# Editing a nanobody against ThiS

The target is ThiS, a small bacterial sulfur-carrier protein of thiamine biosynthesis. Its binding site spans a strand around Met17–Ala21, a helix around Asp28–Leu33 and the loop Gly34–Lys39.

Target sequence: MAQETSGELKLTVNGEMRRIAAGATIADLVESLGLNPQKVAVEHNAEIAPRSTLADVALADGDVLEIVHFVGGG

Starting nanobody: QVQLQESGGGLVQPGGSLRLSCAASGSTVSSNTNGWYRQVPGKERELVATITRRGILLFADSARGRFTISRGNAKNTVYLQMNNLKPEDTAVYYCWSYDRDSGDEMTWGQGTQVTVSS

Here is the predicted structure of the unmutated complex.
Amino acid sequence: MAQETSGELKLTVNGEMRRIAAGATIADLVESLGLNPQKVAVEHNAEIAPRSTLADVALADGDVLEIVHFVGGG
Amino acid sequence: QVQLQESGGGLVQPGGSLRLSCAASGSTVSSNTNGWYRQVPGKERELVATITRRGILLFADSARGRFTISRGNAKNTVYLQMNNLKPEDTAVYYCWSYDRDSGDEMTWGQGTQVTVSS
């Protein structure tokens, strides 16, 4: 099957390749993994992405993210 | 509480199609993030497809171009349409629903077997 080149981003998330709709934010990605954006730590292209900004940061093709889910505490 | 009931699994020949359904009760599917995992025995489970409450779609690279995820609001059901199936798609498929707004709840179905074999 041919790769579609519009409307879709290719990301590396915790070392795994994912495809997500163009226009998605970091918060969208976190939610798409079944996680709460208020309960994660995110590194976006090797830089800490503060939790207060996740809904405002758009993803770009080729982005690399490391997402750590907090357990306990809430 | 959200409850999920999966259906649509079965045996299919390579190149065939199946549509999995995940009927929800206790919440509205358009208000949640919904998705599908699959698991082959002895391997880590794999996230296959997700549709978020904003309508953002995420897919595993292995599912790209062959699978479609959608919501049927009238039936409060999430669908996974699987086309051009291959033996490596053989797995137990689990639907899940995540409701961030109602107490941050994650709900799973019990799984439906998909077997692709000649």
């Amino acid at each position: 099957m041919a790769q579609e080149t519009s409307g879709e981003l290719k990301l590396t998330v915790n070392g795994e390749m994912r495809r997500i709709a163009a226009g998605a934010t970091i918060a969208d990605l976190v939610e798409s993994l079944g996680l709460n954006p208020q309960k994660v730590a995110v590194e976006h292209n090797a830089e800490i992405a503060p939790r207060s900004t996740l809904a405002d940061v758009a993803l770009a093709d080729g982005d690399v993210l490391e997402i750590v889910h907090f357990v306990g505490g809430g | 509480q959200v409850q999920l009931q999966e259906s649509g699994g079965g045996l299919v020949q390579p190149g065939g199609s199946l549509r999995l359904s995940c009927a929800a009760s206790g919440s509205t599917v358009s208000s949640n993030t919904n998705g599908w995992y699959r698991q082959v025995p002895g391997k880590e489970r794999e996230l296959v497809a997700t549709i978020t409450r904003r309508g953002i779609l995420l897919f595993a690279d292995s599912a790209r171009g062959r699978f479609t995820i959608s919501r049927g609001n009238a039936k409060n059901t999430v669908y996974l349409q699987m086309n051009n199936l291959k033996p490596e798609d053989t797995a137990v498929y689990y639907c899940w629903s995540y409701d961030r707004d109602s107490g941050d709840e994650m709900t799973w179905g019990q799984g439906t077997q998909v077997t692709v074999s000649s």

Residues are numbered sequentially along each chain, without an antibody numbering scheme. Every structure and outcome here comes from computational prediction, not measurement. Each variant edits the nanobody and is compared with the parent sequence, the best design so far.

## Tyr98→Phe

Problem: Tyr98 in CDR3 lies against target Gly34, Leu35 and Asn36 and hydrogen-bonds to the Asn36 backbone. What does removing its hydroxyl do?

Solution: Predicted affinity is higher, and this variant becomes the parent sequence. Phe keeps the packing without the hydrogen bond, so the ring is probably what matters.

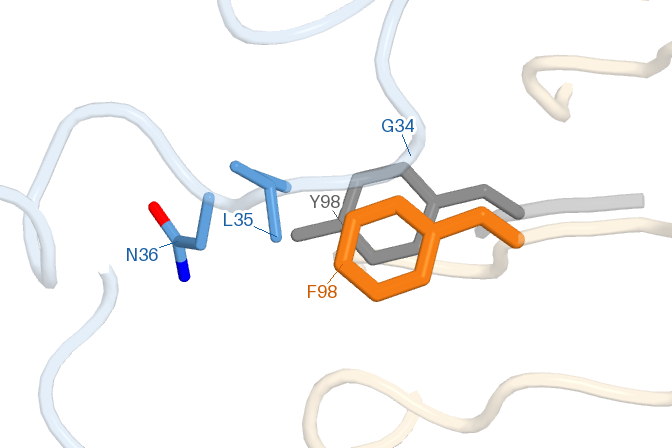
Tyr98→Phe beside target Gly34, Leu35 and Asn36, with the old side chain gray, the new one orange and target residues blue. Here and below, any dashes link polar atoms that lie close in one sampled model; some don't hold up in repeat predictions, and the text doesn't count them.

## Ser31→Asp and Leu57→Thr

Problem: Ser31 in CDR1 has no lasting target contact, while Leu57 in CDR2 forms a backbone hydrogen bond with target Ala21. How do polar replacements fare?

Solution: The variant outperforms in silico, and both edits carry forward. Thr57 keeps the backbone bond and Asp31 gains no stable contact, leaving the improvement unexplained and neither edit individually credited.

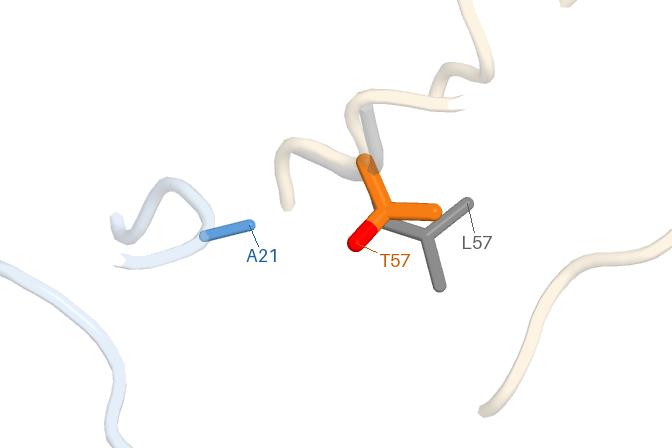
Leu57→Thr beside target Ala21.

## Arg54→Ile and Phe59→Trp

Problem: In CDR2, Arg54 forms a salt bridge with target Asp28, and Phe59 pairs its backbone with target Arg19. What follows from editing both?

Solution: Predicted affinity is much lower, so the parent sequence stays. Trp59 keeps the backbone bond and packs against target Glu8, Arg19 and Ile20, but Ile54 only grazes Asp28. The lost salt bridge is a plausible cause, though the edits are not separated.

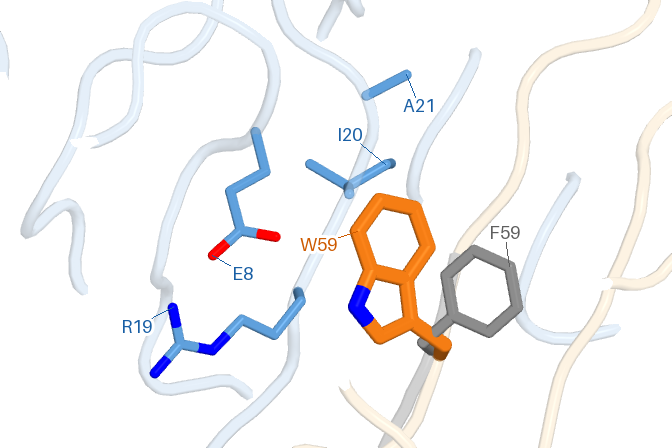
Phe59→Trp with target Glu8, Arg19, Ile20 and Ala21.

## Thr50→Asp and Leu58→Arg

Problem: In CDR2, Thr50 touches target Ser32 and hydrogen-bonds to its backbone, while Leu58 rests on target Arg18, Ile20 and Ser32. What happens with charges here?

Solution: This variant underperforms badly in silico and is dropped. The model cannot place it reliably. Either charge could be costly to bury, and Arg58 might also repel target Arg18.

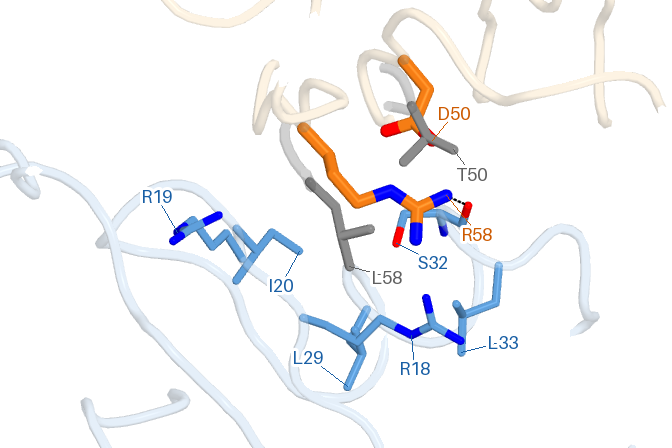
Thr50→Asp and Leu58→Arg with target Arg18, Ile20, Ser32 and Leu33.

## Thr52→Asp

Problem: Thr52 in CDR2 sits against target Glu31 and Ser32. How does a carboxylate compare?

Solution: Predicted affinity falls sharply, and Thr52 stays. No dependable binding geometry emerges, perhaps because Asp would face the target's acidic Asp28 and Glu31.

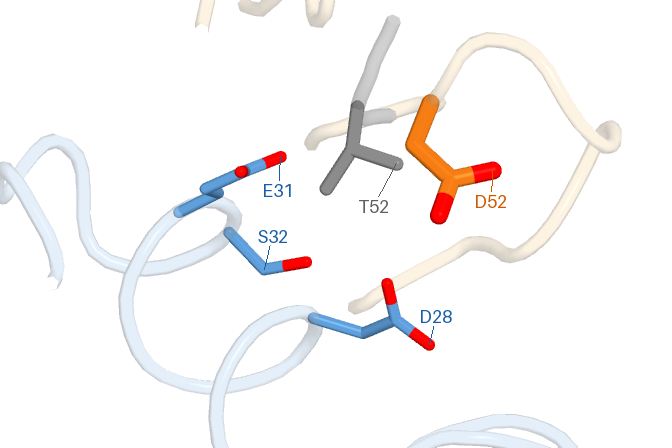
Thr52→Asp near target Asp28, Glu31 and Ser32.

## Met106→Glu

Problem: Met106 in CDR3 only brushes target Gly34. What does an acidic side chain do here?

Solution: The variant outperforms in silico and becomes the parent sequence. Glu106 makes no persistent target contact, and the nanobody loses packing between Leu47 and target Arg18 and between Thr50 and target Ser32. These contacts do not explain the gain.

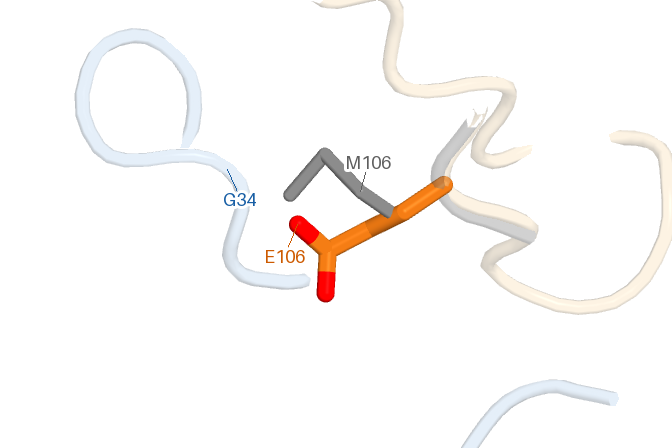
Met106→Glu near target Gly34.

## Leu58→Phe

Problem: Leu58 nestles against target Arg18, Ile20 and Ser32, between strand and helix. How does a larger hydrophobic group fare?

Solution: Predicted affinity is lower, and the edit is discarded. Phe keeps those contacts and also reaches target Leu29 and Leu33, but its rigid ring may fit the space less comfortably.

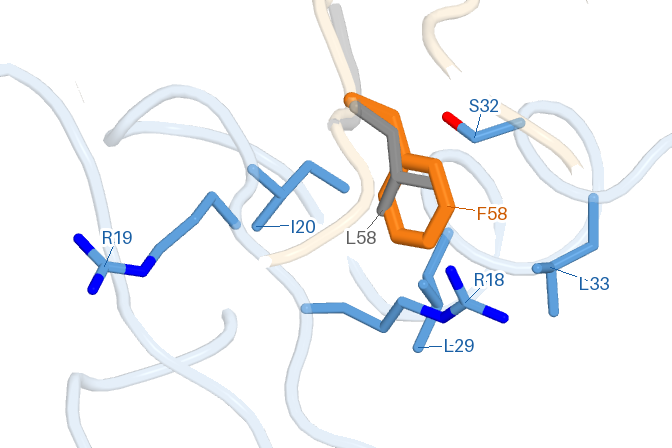
Leu58→Phe among target Arg18, Ile20, Leu29, Ser32 and Leu33.

## Leu58→Ile

Problem: What if Leu58, against the same target Arg18, Ile20 and Ser32, is exchanged for its isomer?

Solution: The variant underperforms by a wide margin in silico, so Leu58 remains. Ile touches the same residues, so the contacts alone give no explanation. Together with Phe, it suggests that leucine's shape matters beyond hydrophobicity.

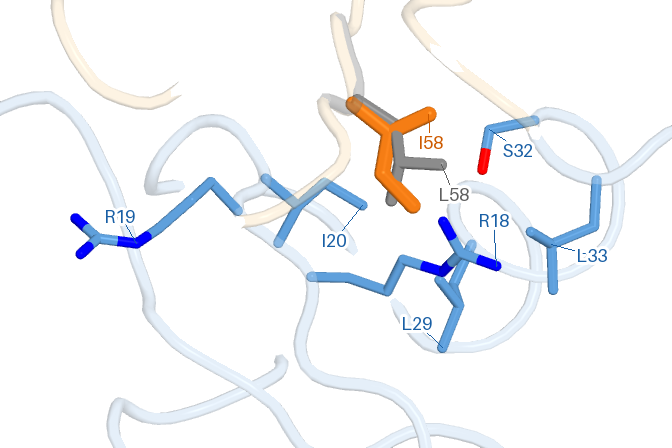
Leu58→Ile among target Arg18, Ile20, Leu29, Ser32 and Leu33.

## Ile56→Asn

Problem: Ile56 in CDR2 covers target Ile20, Ala24 and Asp28. What does a polar amide change?

Solution: Predicted affinity is lower, and Ile56 is retained. Asn touches only Asp28, although Leu58 now reaches target Leu33. Losing nonpolar contact with target Ile20 and Ala24 is the likely cost.

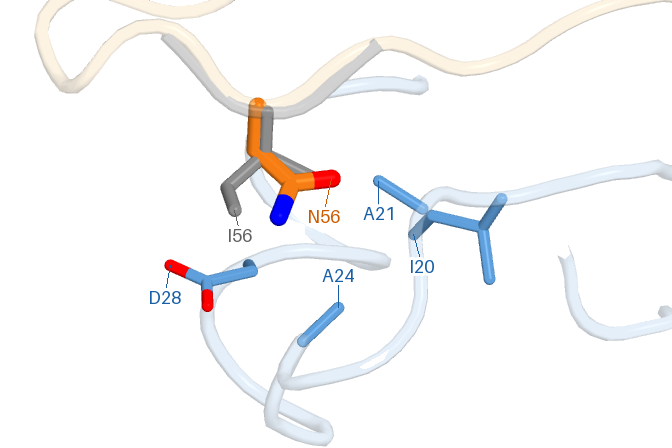
Ile56→Asn with target Ile20, Ala21, Ala24 and Asp28.

## Ile56→His and Asp104→Glu

Problem: Ile56 meets target Ile20, Ala24 and Asp28. Asp104 in CDR3 hydrogen-bonds to target Asn36 and forms a salt bridge with target Lys39. How does this pair of edits fare?

Solution: It underperforms heavily in silico and is set aside, with no trustworthy complex predicted. Polar His may suit the nonpolar patch poorly, as Asn appears to, or the longer Glu may misplace its charge.

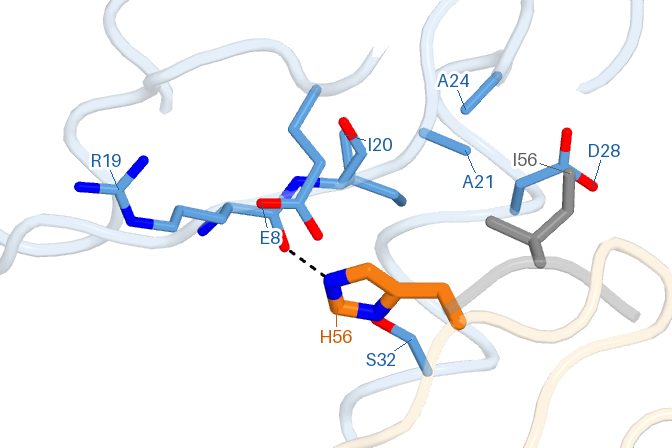
Ile56→His near target Ile20, Ala21, Ala24 and Asp28.

## Thr50→Ser

Problem: Thr50 hydrogen-bonds to the backbone of target Ser32. What does removing its methyl group do?

Solution: Predicted affinity is about the same, and the parent sequence stands. Ser preserves the bond, and nanobody Leu47 gains contact with target Leu33. A small hydroxyl side chain seems sufficient.

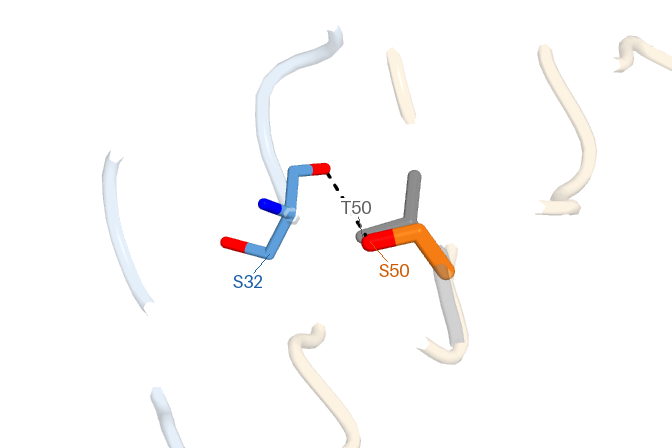
Thr50→Ser beside target Ser32.

## Phe59→Asp

Problem: Phe59 binds target Arg19 backbone to backbone. What happens when its side chain is acidic?

Solution: The variant underperforms in silico and is not kept. The backbone bond survives and Leu58 picks up target Leu33, but Asp59 lies near target Glu8, where repulsion probably costs it.

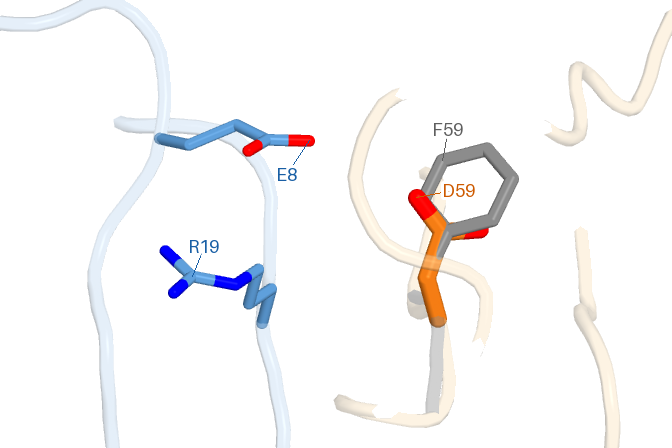
Phe59→Asp with target Glu8 and Arg19.

## Gly103→Leu and Glu105→Gln

Problem: Neither Gly103 nor Glu105 in CDR3 touches the target consistently. What comes of adding bulk and removing a charge?

Solution: Predicted affinity is essentially unchanged, and neither edit is adopted. Leu58 gains contact with target Leu33, but neither new side chain engages the target, which probably explains the tie.

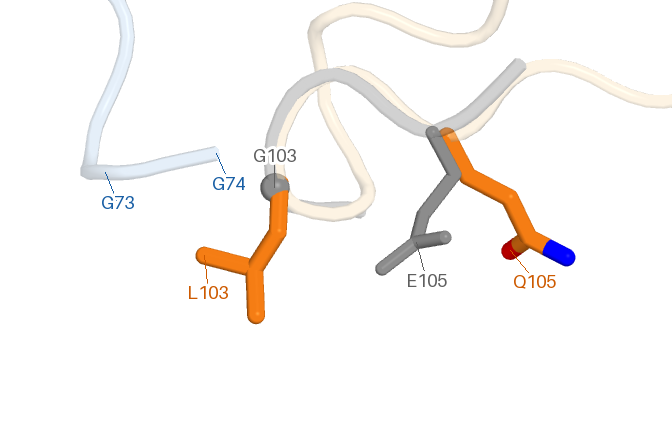
Gly103→Leu and Glu105→Gln with target Gly73 and Gly74.

## Gly103→Tyr

Problem: Gly103 has no regular partner on the target. How does an aromatic ring there compare?

Solution: The variant performs on a par with the parent sequence in silico, so Gly103 stays. Tyr also finds no lasting contact, suggesting that this position lies outside the interface.

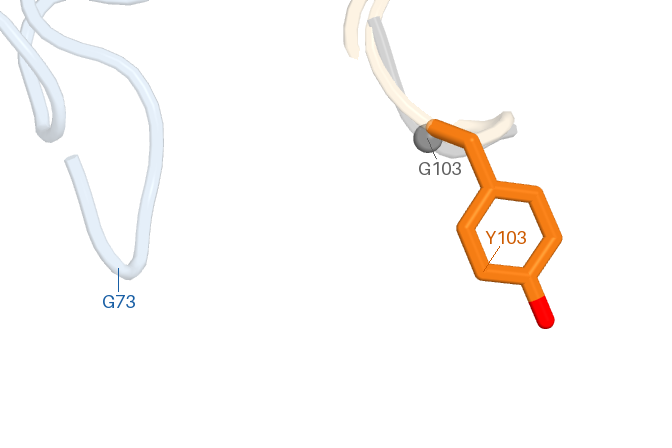
Gly103→Tyr with target Gly73.

## Arg54→Glu

Problem: Arg54 lies against target Asp28 and forms a salt bridge with it. What does reversing the charge do?

Solution: Predicted affinity is far lower, and Arg54 is kept. Glu puts like charges together in place of the bridge. This fits the earlier Ile54 variant and suggests that a positive charge is valuable here.

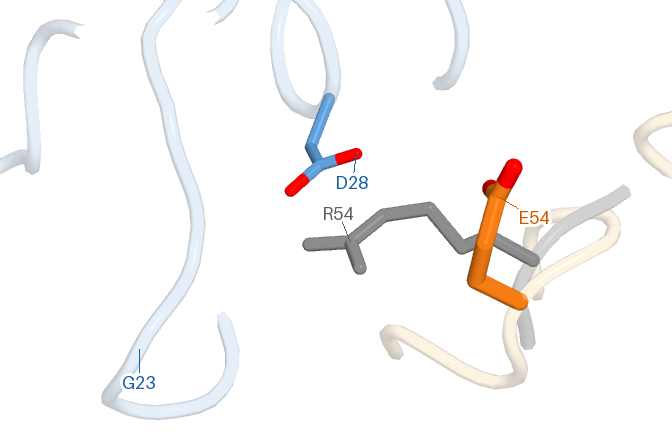
Arg54→Glu with target Gly23 and Asp28.

## Arg100→Leu

Problem: Arg100 in CDR3 forms a salt bridge with target Glu31, hydrogen-bonds to target Asn36 and contacts target Pro37. How does a nonpolar replacement fare?

Solution: Predicted affinity holds roughly level, and the parent sequence is unchanged. Leu packs against Glu31, Asn36 and Pro37, which may offset the lost polar bonds.

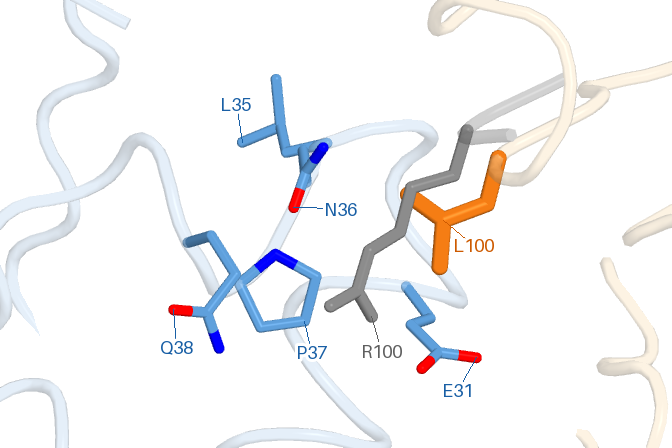
Arg100→Leu near target Glu31, Asn36 and Pro37.

## Thr33→Ile

Problem: Thr33 in CDR1 hydrogen-bonds to the backbone of target Glu31 and touches target Ser32. What does losing its hydroxyl do?

Solution: The variant is comparable in silico, and Thr33 remains. Ile packs against Glu31, which Thr52 no longer touches, while Thr50 regains packing with target Ser32 and Arg54 bonds to the backbone of target Gly23. These shifts may balance out.

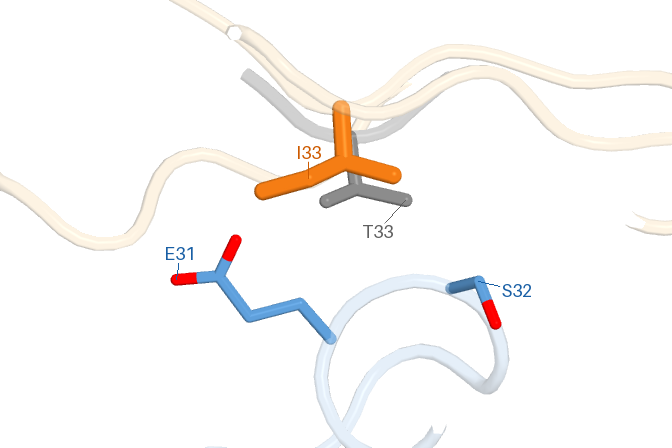
Thr33→Ile beside target Glu31 and Ser32.

## The resulting design

The best design carries Ser31→Asp, Leu57→Thr, Tyr98→Phe and Met106→Glu. Its predicted affinity is much higher than the starting nanobody's, and its interface is modelled with confidence.

Final sequence: QVQLQESGGGLVQPGGSLRLSCAASGSTVSDNTNGWYRQVPGKERELVATITRRGITLFADSARGRFTISRGNAKNTVYLQMNNLKPEDTAVYYCWSFDRDSGDEETWGQGTQVTVSS

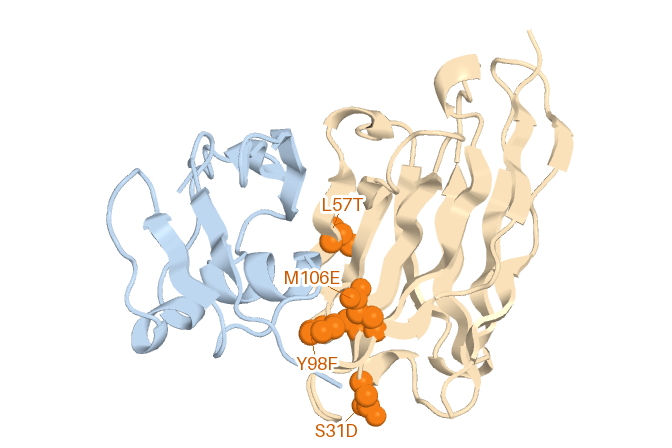
The final complex, with the target pale blue, the nanobody pale orange and side chains that differ from the start as orange spheres.

## What ThiS wants from a binder

The predictions favor an interface centered on CDR2. Nanobody positions 57 and 59 pair their backbones with target Ala21 and Arg19, while hydrophobic Ile56 and Leu58 cover target Ile20. Arg54 supplies a positive charge opposite target Asp28, and a small hydroxyl side chain at 50 bonds to target Ser32.

In CDR3, the predictions favor Phe98 against target Gly34 and Leu35. They also favor Glu106, and Asp31 with Thr57 as a pair, for reasons the contacts leave unclear. Asp104 meets target Asn36 and Lys39, though its role is not isolated. Nanobody positions 33, 100 and 103 tolerate the replacements tried.

The predictions argue against acidic side chains at nanobody positions 52, 54 and 59, a polar residue at 56, and replacing Leu58, even with another hydrophobic side chain.